Engineer: The target is a bacterial DUF3788 family protein.

Target sequence: MEWSILYGSDNQPAFKQIDEYVNNELWQGLNTYLQEAYDIFPKLSYSRCSMQPGWNVKYQKSGKSLCTLYPMQNSFIALVVIGNKEAVEADMLIPSCSEYTKTIYQNTAFSLGGRWLMLQVSEQSVLQDVINLIQIRVKPKENSKR

Starting minibinder sequence: LRRYRAFGLELELTERDVERLREAAERVGSEEAQEDFVDFVKRFFKELGYKEVLKFDKPEIFFLVAGILSQ

Modelled complex:
Amino acid sequence: MEWSILYGSDNQPAFKQIDEYVNNELWQGLNTYLQEAYDIFPKLSYSRCSMQPGWNVKYQKSGKSLCTLYPMQNSFIALVVIGNKEAVEADMLIPSCSEYTKTIYQNTAFSLGGRWLMLQVSEQSVLQDVINLIQIRVKPKENSKR
Amino acid sequence: LRRYRAFGLELELTERDVERLREAAERVGSEEAQEDFVDFVKRFFKELGYKEVLKFDKPEIFFLVAGILSQ
């Protein structure tokens, strides 16, 4: 069943229901990482975009978006925007990323003030690429593990 | 007058409306300029009668405009 039909704009899911729909350890891993490493909580928002309709999960720190996560069955899309200030560091990171992430980066030109990277996360290597890109946006807490 | 379907809306835009959006989009050269652009787009569509756009988040604003300008 399509995500946006299962939970319409007037029927906000609980986070556990999102976990169950996505049914993917990578989703749980990313959400746990972000909340712990950045000391933040997600916000849910309903997307009206026909490409990515339905409830999405947003993380923000220090006035910057870290990512927007779009639930899918057995997968998800992570939107990470790399601004002009992060461009050089991102360029240096990309050669060490998975071939998938390299391809998305090469095909996503700077537009409207950033690179709007839409990464479908179905493998651990892509999850790590997403985490590394987010860390370029905002550095995590150095002492969050203490 | 041209019609665009996006984000559950049917938008009716003149050629001048589209050019105003294009000019504003072309001025967004940095992340710092994104907030002014978002504010412009929200006012732009509110004045045209599409108050729904006021509820859009930043990615929705950017993808809405990108979709319009690609047509």
């Amino acid at each position: 069943m399509e995500w946006s039909i299962l939970y319409g704009s007037d029927n906000q899911p609980a986070f556990k229901q999102i976990d169950e729909y996505v049914n993917n350890e990578l989703w749980q891993g990313l959400n746990t990482y972000l909340q712990e490493a950045y000391d933040i909580f997600p916000k849910l928002s309903y997307s009206r975009c026909s490409m990515q309709p339905g409830w999405n999960v947003k993380y923000q720190k220090s006035g910057k978006s870290l990512c927007t996560l779009y639930p899918m069955q057995n997968s998800f899309i992570a939107l990470v925007v790399i601004g002009n200030k992060e461009a050089v560091e991102a360029d240096m990171l990309i050669p060490s990323c998975s071939e998938y992430t390299k391809t998305i980066y090469q095909n996503t030109a700077f537009s409207l003030g950033g690179r709007w990277l839409m990464l479908q996360v179905s493998e651990q290597s892509v999850l790590q690429d997403v985490i590394n890109l987010i860390q370029i946006r905002v550095k995590p807490k150095e002492n969050s593990k203490r | 007058l041209r019609r665009y379907r996006a984000f559950g809306l049917e938008l009716e835009l003149t050629e001048r409306d589209v050019e105003r959006l294009r000019e504003a989009a072309e001025r967004v050269g940095s992340e710092e300029a994104q907030e002014d652009f978002v504010d412009f787009v929200k006012r732009f569509f509110k004045e045209l009668g599409y108050k729904e756009v006021l509820k859009f988040d930043k990615p929705e604003i950017f993808f809405l405009v990108a979709g319009i300008l690609s047509q």

Analyst: Every structure and binding outcome discussed here is a computational prediction, not a measurement.

Engineer: The binder's Gln34, in helix 2, hydrogen-bonds to the backbone of target Leu112 and Gly113. Is Gln34→Glu likely to strengthen binding?

Analyst: No, it probably weakens it greatly, and no reliable bound arrangement emerges. Glutamate cannot donate hydrogen bonds as glutamine does, and its charge may be unwelcome beside a leucine.

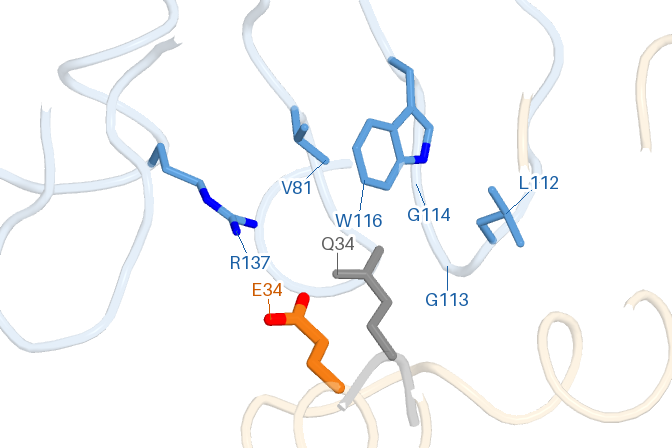
Gln34→Glu near target Leu112, Gly113 and Trp116, with the old side chain gray, the new one orange and target residues blue. In every panel, a dashed line is a polar contact in that particular model; the discussion ignores those that don't recur across predictions.

Engineer: Binder Glu31, also in helix 2, forms a salt bridge with target Arg137, lies near the like-charged Glu86 and hydrogen-bonds to Asn84 through its backbone. Does Glu31→Gln show enhanced affinity over the start?

Analyst: No, predicted affinity is sharply diminished, and the binder's placement becomes uncertain. Glutamine may give up the salt bridge without offering anything in return.

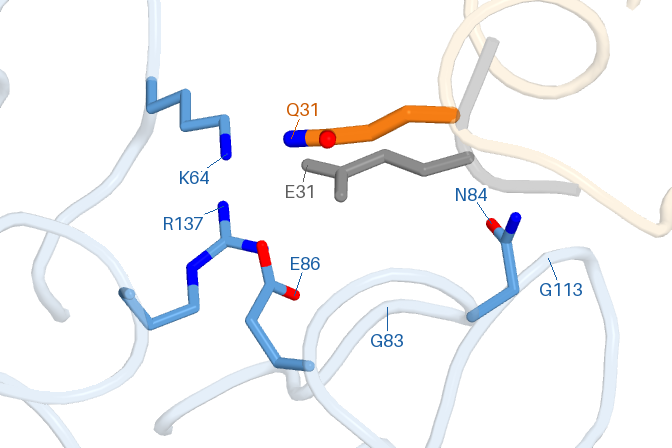
Glu31→Gln, laid onto the earlier design's pose, near target Asn84, Glu86 and Arg137.

Engineer: Is Glu31→Phe, which removes the same salt bridge, worse at binding than the start?

Analyst: Yes, it is predicted to be worse. There is no dependable pose to show what the ring does, so the reason stays open.

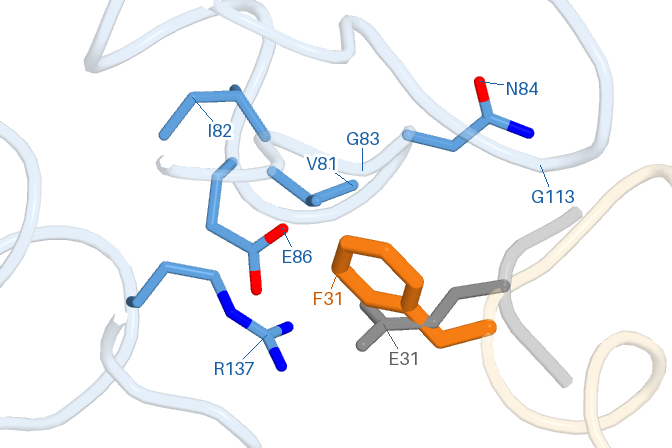
Glu31→Phe near target Val81, Glu86 and Arg137.

Engineer: Ala66, in the binder's helix 4, has no steady target contact. Is Ala66→Thr likely to strengthen binding?

Analyst: Yes, likely, and this becomes the current lead. Thr66 grazes target Ser111 and Leu112. Elsewhere, binder Glu60 gains packing against target Ser47, while binder Phe63 loses it against target Trp116. The benefit may come from a small reseating of the helix.

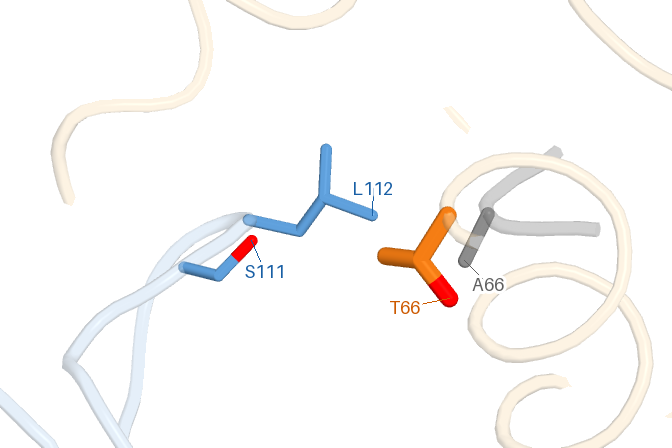
Ala66→Thr beside target Ser111 and Leu112.

Engineer: Val28, in a binder loop, rests against target Leu112. Does Val28→His show enhanced affinity over the current lead?

Analyst: No, modelled affinity is diminished. Histidine only brushes that leucine, which suggests that a polar ring fits here less well than a compact hydrophobic group.

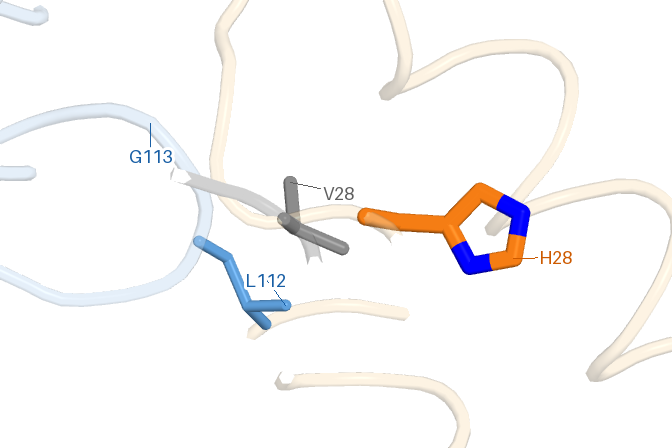
Val28→His beside target Leu112 and Gly113.

Engineer: Binder Phe62, in helix 4, lies against target Leu112 and Trp116. Is Phe62→Ile worse at binding than the current lead?

Analyst: No, they're predicted to be comparable. Isoleucine keeps both contacts, and binder Phe63 gains packing against target Leu79 and Trp116. An aromatic ring seems optional at 62, but with no advantage the change is not kept.

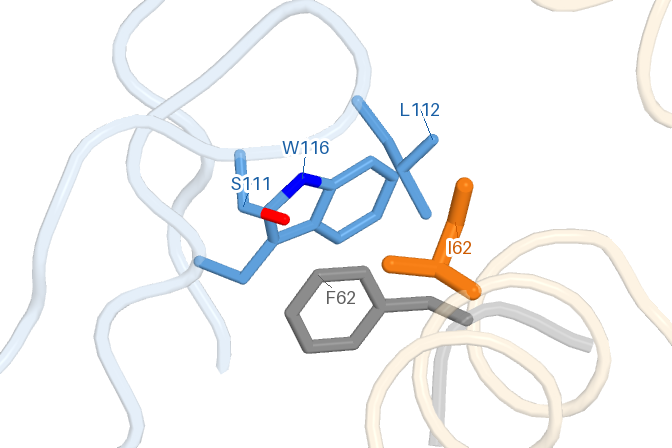
Phe62→Ile near target Ser111, Leu112 and Trp116.

Engineer: Next door, binder Phe63 contacts target Met118. Is Phe63→Ile likely to strengthen binding?

Analyst: No, it probably weakens it severely, leaving no trustworthy pose. The shorter, branched side chain may fail to reach the methionine, a residue that pairs well with aromatic rings.

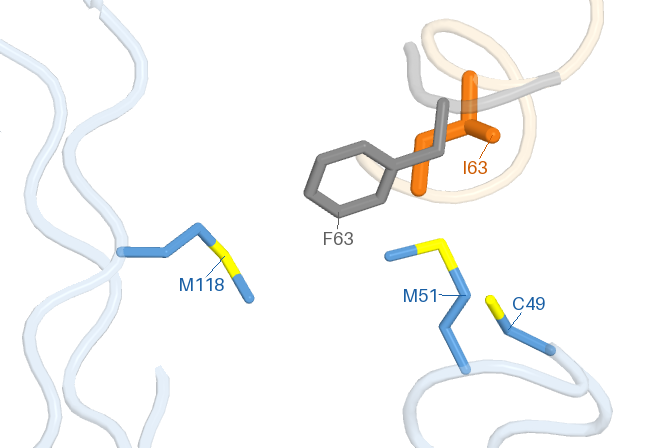
Phe63→Ile near target Cys49, Met51 and Met118.

Engineer: Back at binder Val28, against target Leu112, does Val28→Met show enhanced affinity over the current lead?

Analyst: No, computed affinity is greatly diminished, and the binder finds no clear placement. Methionine is hydrophobic too, so this and the histidine result suggest that valine's compact shape matters.

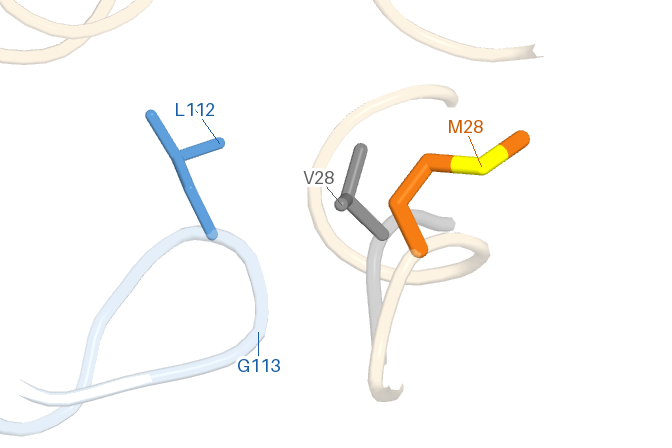
Val28→Met beside target Leu112 and Gly113.

Engineer: Binder Lys55, in helix 3, makes no lasting target contact. Is Lys55→Gly worse at binding than the current lead?

Analyst: No, they're comparable in the predictions. Glycine makes no lasting contact either, so this side chain probably contributes little to the interface. Lys55 stays.

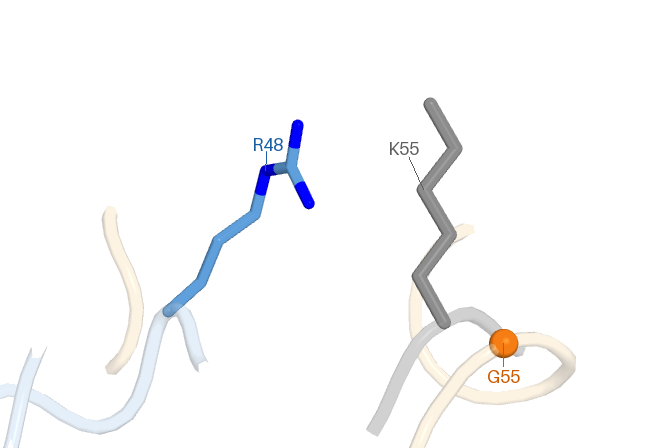
Lys55→Gly shown with target Arg48.

Engineer: Binder Glu60, in helix 4, nestles against target Ser47 and hydrogen-bonds to it and to the Arg48 backbone. Is Glu60→Trp likely to strengthen binding?

Analyst: No, it probably weakens it. The binder adopts a different pose, with tryptophan against target Cys49, Met51, Gln52, Ile77 and Met118. That packing apparently fails to repay the loss of the hydrogen bonds and the original seating.

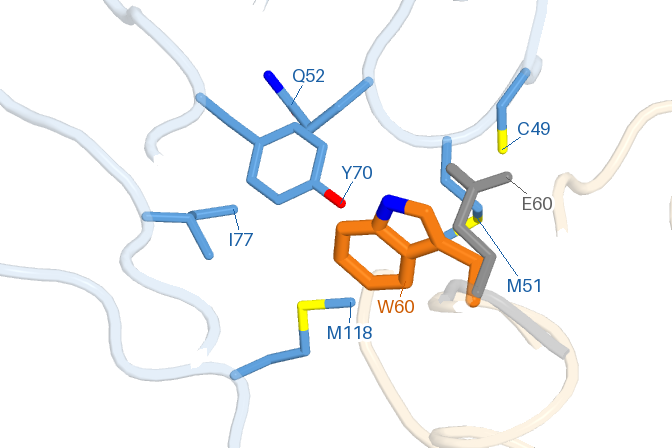
Glu60→Trp, with the old binder laid onto the new pose, near target Cys49, Met51, Gln52, Ile77 and Met118.

Engineer: In the current lead, binder Glu31 still pairs with target Arg137, close to Glu86. Does Glu31→Ile show enhanced affinity?

Analyst: No, predicted affinity is comparable, so it is not kept. Isoleucine meets target Val81, Gly83 and Arg137, with a backbone hydrogen bond to Gly113. Binder Gly29 gains a backbone bond to target Asn84, while binder Gln34 loses its bond to target Gly113. Packing and reduced repulsion may offset the missing salt bridge.

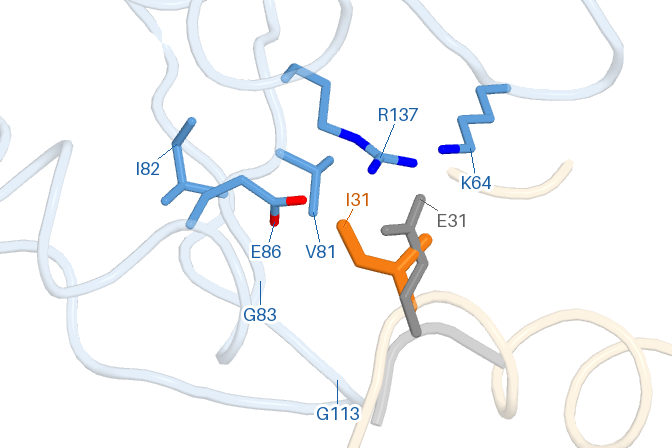
Glu31→Ile near target Val81, Gly83, Gly113 and Arg137.

Engineer: Is Glu31→Tyr, giving up that same charge pair, worse at binding than the current lead?

Analyst: No, they're modelled as comparable, and Glu31 stays. Tyrosine leans on target Val81 and Arg137 and hydrogen-bonds to Arg137 and the Ser65 backbone, while its own backbone bonds to target Asn84 and Gly113. Again, new contacts may compensate. The glutamine and phenylalanine variants lack Thr66, so they are not a clean comparison.

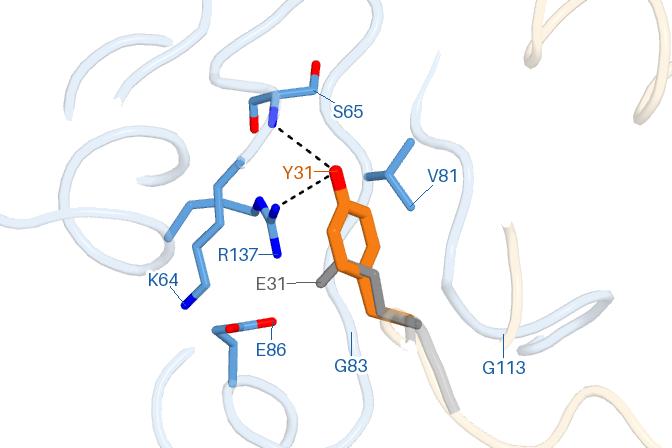
Glu31→Tyr near target Ser65, Val81 and Arg137.

Engineer: Ser30, in a binder loop, skims target Asn84 and Gly113. Is Ser30→Asp likely to strengthen binding?

Analyst: No, probably neutral. Aspartate touches the same residues just as lightly, and binder Gly29 gains a backbone hydrogen bond to target Asn84 without evident benefit. Ser30 stays.

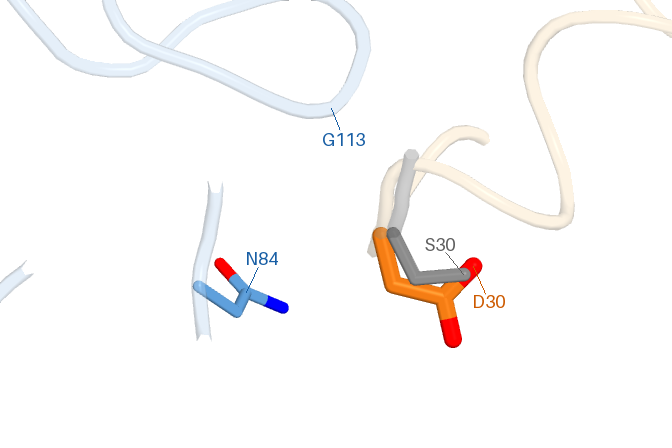
Ser30→Asp beside target Asn84 and Gly113.

Engineer: The binder's Lys58, in helix 4, lies against target Trp116. Does Lys58→Phe show enhanced affinity over the current lead?

Analyst: No, expected affinity is diminished. Phenylalanine meets the same tryptophan, so the contacts don't explain this round.

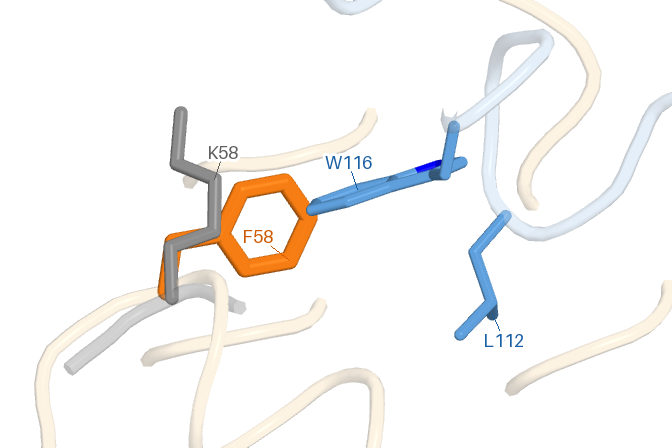
Binder Lys58→Phe near target Leu112 and Trp116.

Engineer: Phe7, in a binder loop, presses against target Cys49. Is Phe7→Ala worse at binding than the current lead?

Analyst: No, it's predicted to be far better, and Ala7 joins Thr66 in the current lead. Alanine makes only glancing contact with target Arg48, Cys49 and Ser50. The bulky ring may crowd this target loop, though the contacts alone don't establish that.

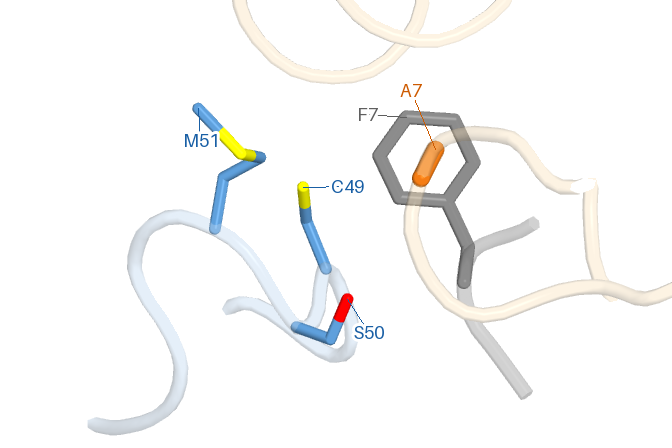
Phe7→Ala near target Cys49, Ser50 and Met51.

Engineer: Binder Gln34 sits against target Gly113 and hydrogen-bonds to the backbone there and at Leu112. Is Gln34→Phe likely to strengthen binding?

Analyst: Yes, likely, so Phe34 enters the current lead. Its ring settles against target Leu112 and Trp116, and binder Phe62 gains contact with target Ser111. Binder Val28 and Glu31 lose backbone bonds to target Gly113, and binder Glu60 loses contact with target Cys49. Covering hydrophobic surface seems to outweigh those losses, which also fits glutamate's poor showing at 34.

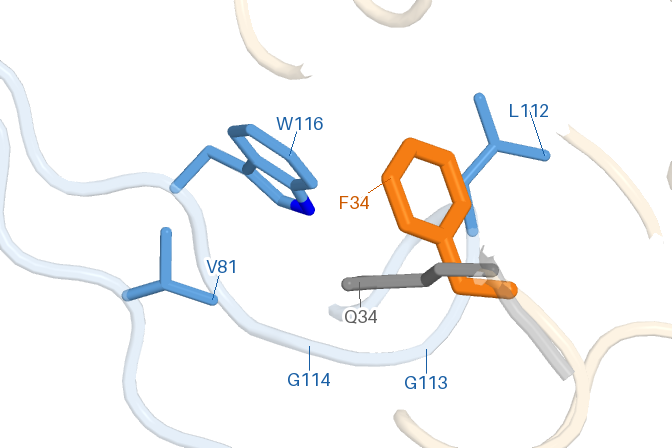
Gln34→Phe near target Leu112, Gly113 and Trp116.

Engineer: Gly29, in a binder loop, lightly touches target Asn84, Phe110 and Gly113. Does Gly29→Asp show enhanced affinity over the current lead?

Analyst: No, computed affinity is comparable. Aspartate keeps the same faint contacts and apparently finds no partner for its charge. Gly29 stays.

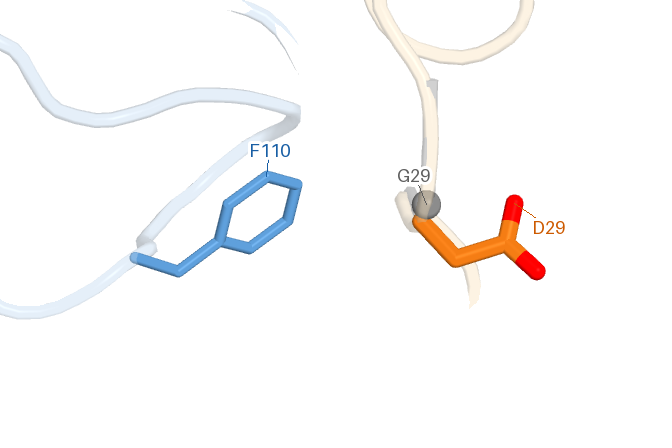
Gly29→Asp beside target Phe110.

Engineer: Binder Phe62 now contacts target Ser111, Leu112 and Trp116. Is Phe62→Tyr worse at binding than the current lead?

Analyst: No, they're predicted to be comparable, and Phe62 stays. Tyrosine loses the serine contact but, like isoleucine, keeps target Leu112 and Trp116, probably the partners that matter.

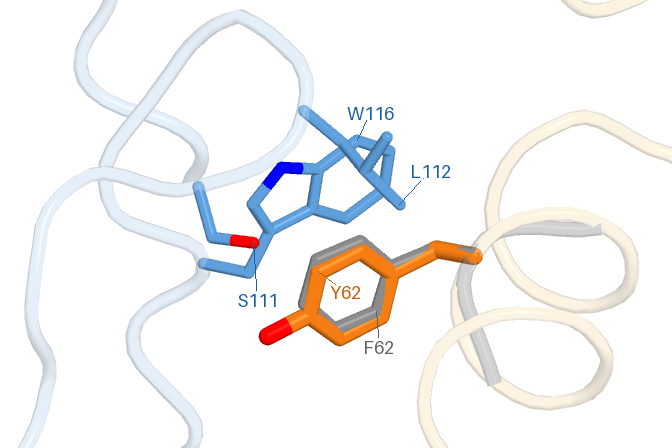
Phe62→Tyr near target Ser111, Leu112 and Trp116.

Engineer: Which design comes out best overall?

Analyst: The one carrying Ala66→Thr, Phe7→Ala and Gln34→Phe. It is predicted to bind far better than the start, with a confidently modelled interface.

Final sequence: LRRYRAAGLELELTERDVERLREAAERVGSEEAFEDFVDFVKRFFKELGYKEVLKFDKPEIFFLVTGILSQ

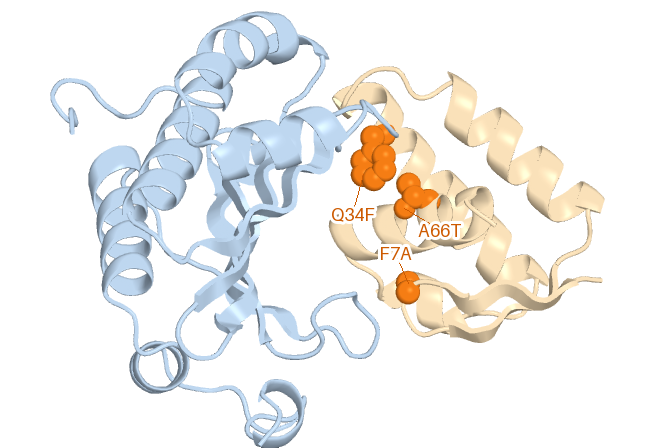
The whole final complex, with the target pale blue, the binder pale orange and the side chains that differ from the start as orange spheres.

Engineer: What does this target want from a binder?

Analyst: The predictions favor hydrophobic cover for target Leu112 and Trp116. Binder Phe34 and Phe62 reach both, while Val28, Phe37 and Val65 gather around the leucine. Among the variants compared, position 34 does best with phenylalanine and 28 with compact valine, whereas 62 also accepts isoleucine or tyrosine. Binder Pro59 meets target Leu79, and binder Phe63, whose ring seems important, meets target Met51 and Met118.

Polar contacts complete the interface: binder Glu32 with target Lys85, binder Asp57 with target Lys58, binder Glu60 with target Ser47, and binder Glu31 with target Arg137. With Thr66 present, isoleucine or tyrosine can stand in at 31. Where contact is light, the predictions favor small alanine at binder position 7 and threonine at 66.

In the binder, they argue against glutamate at 34, histidine or methionine at 28, isoleucine at 63, tryptophan at 60, phenylalanine at 58 and, at least in the starting design, glutamine or phenylalanine at 31.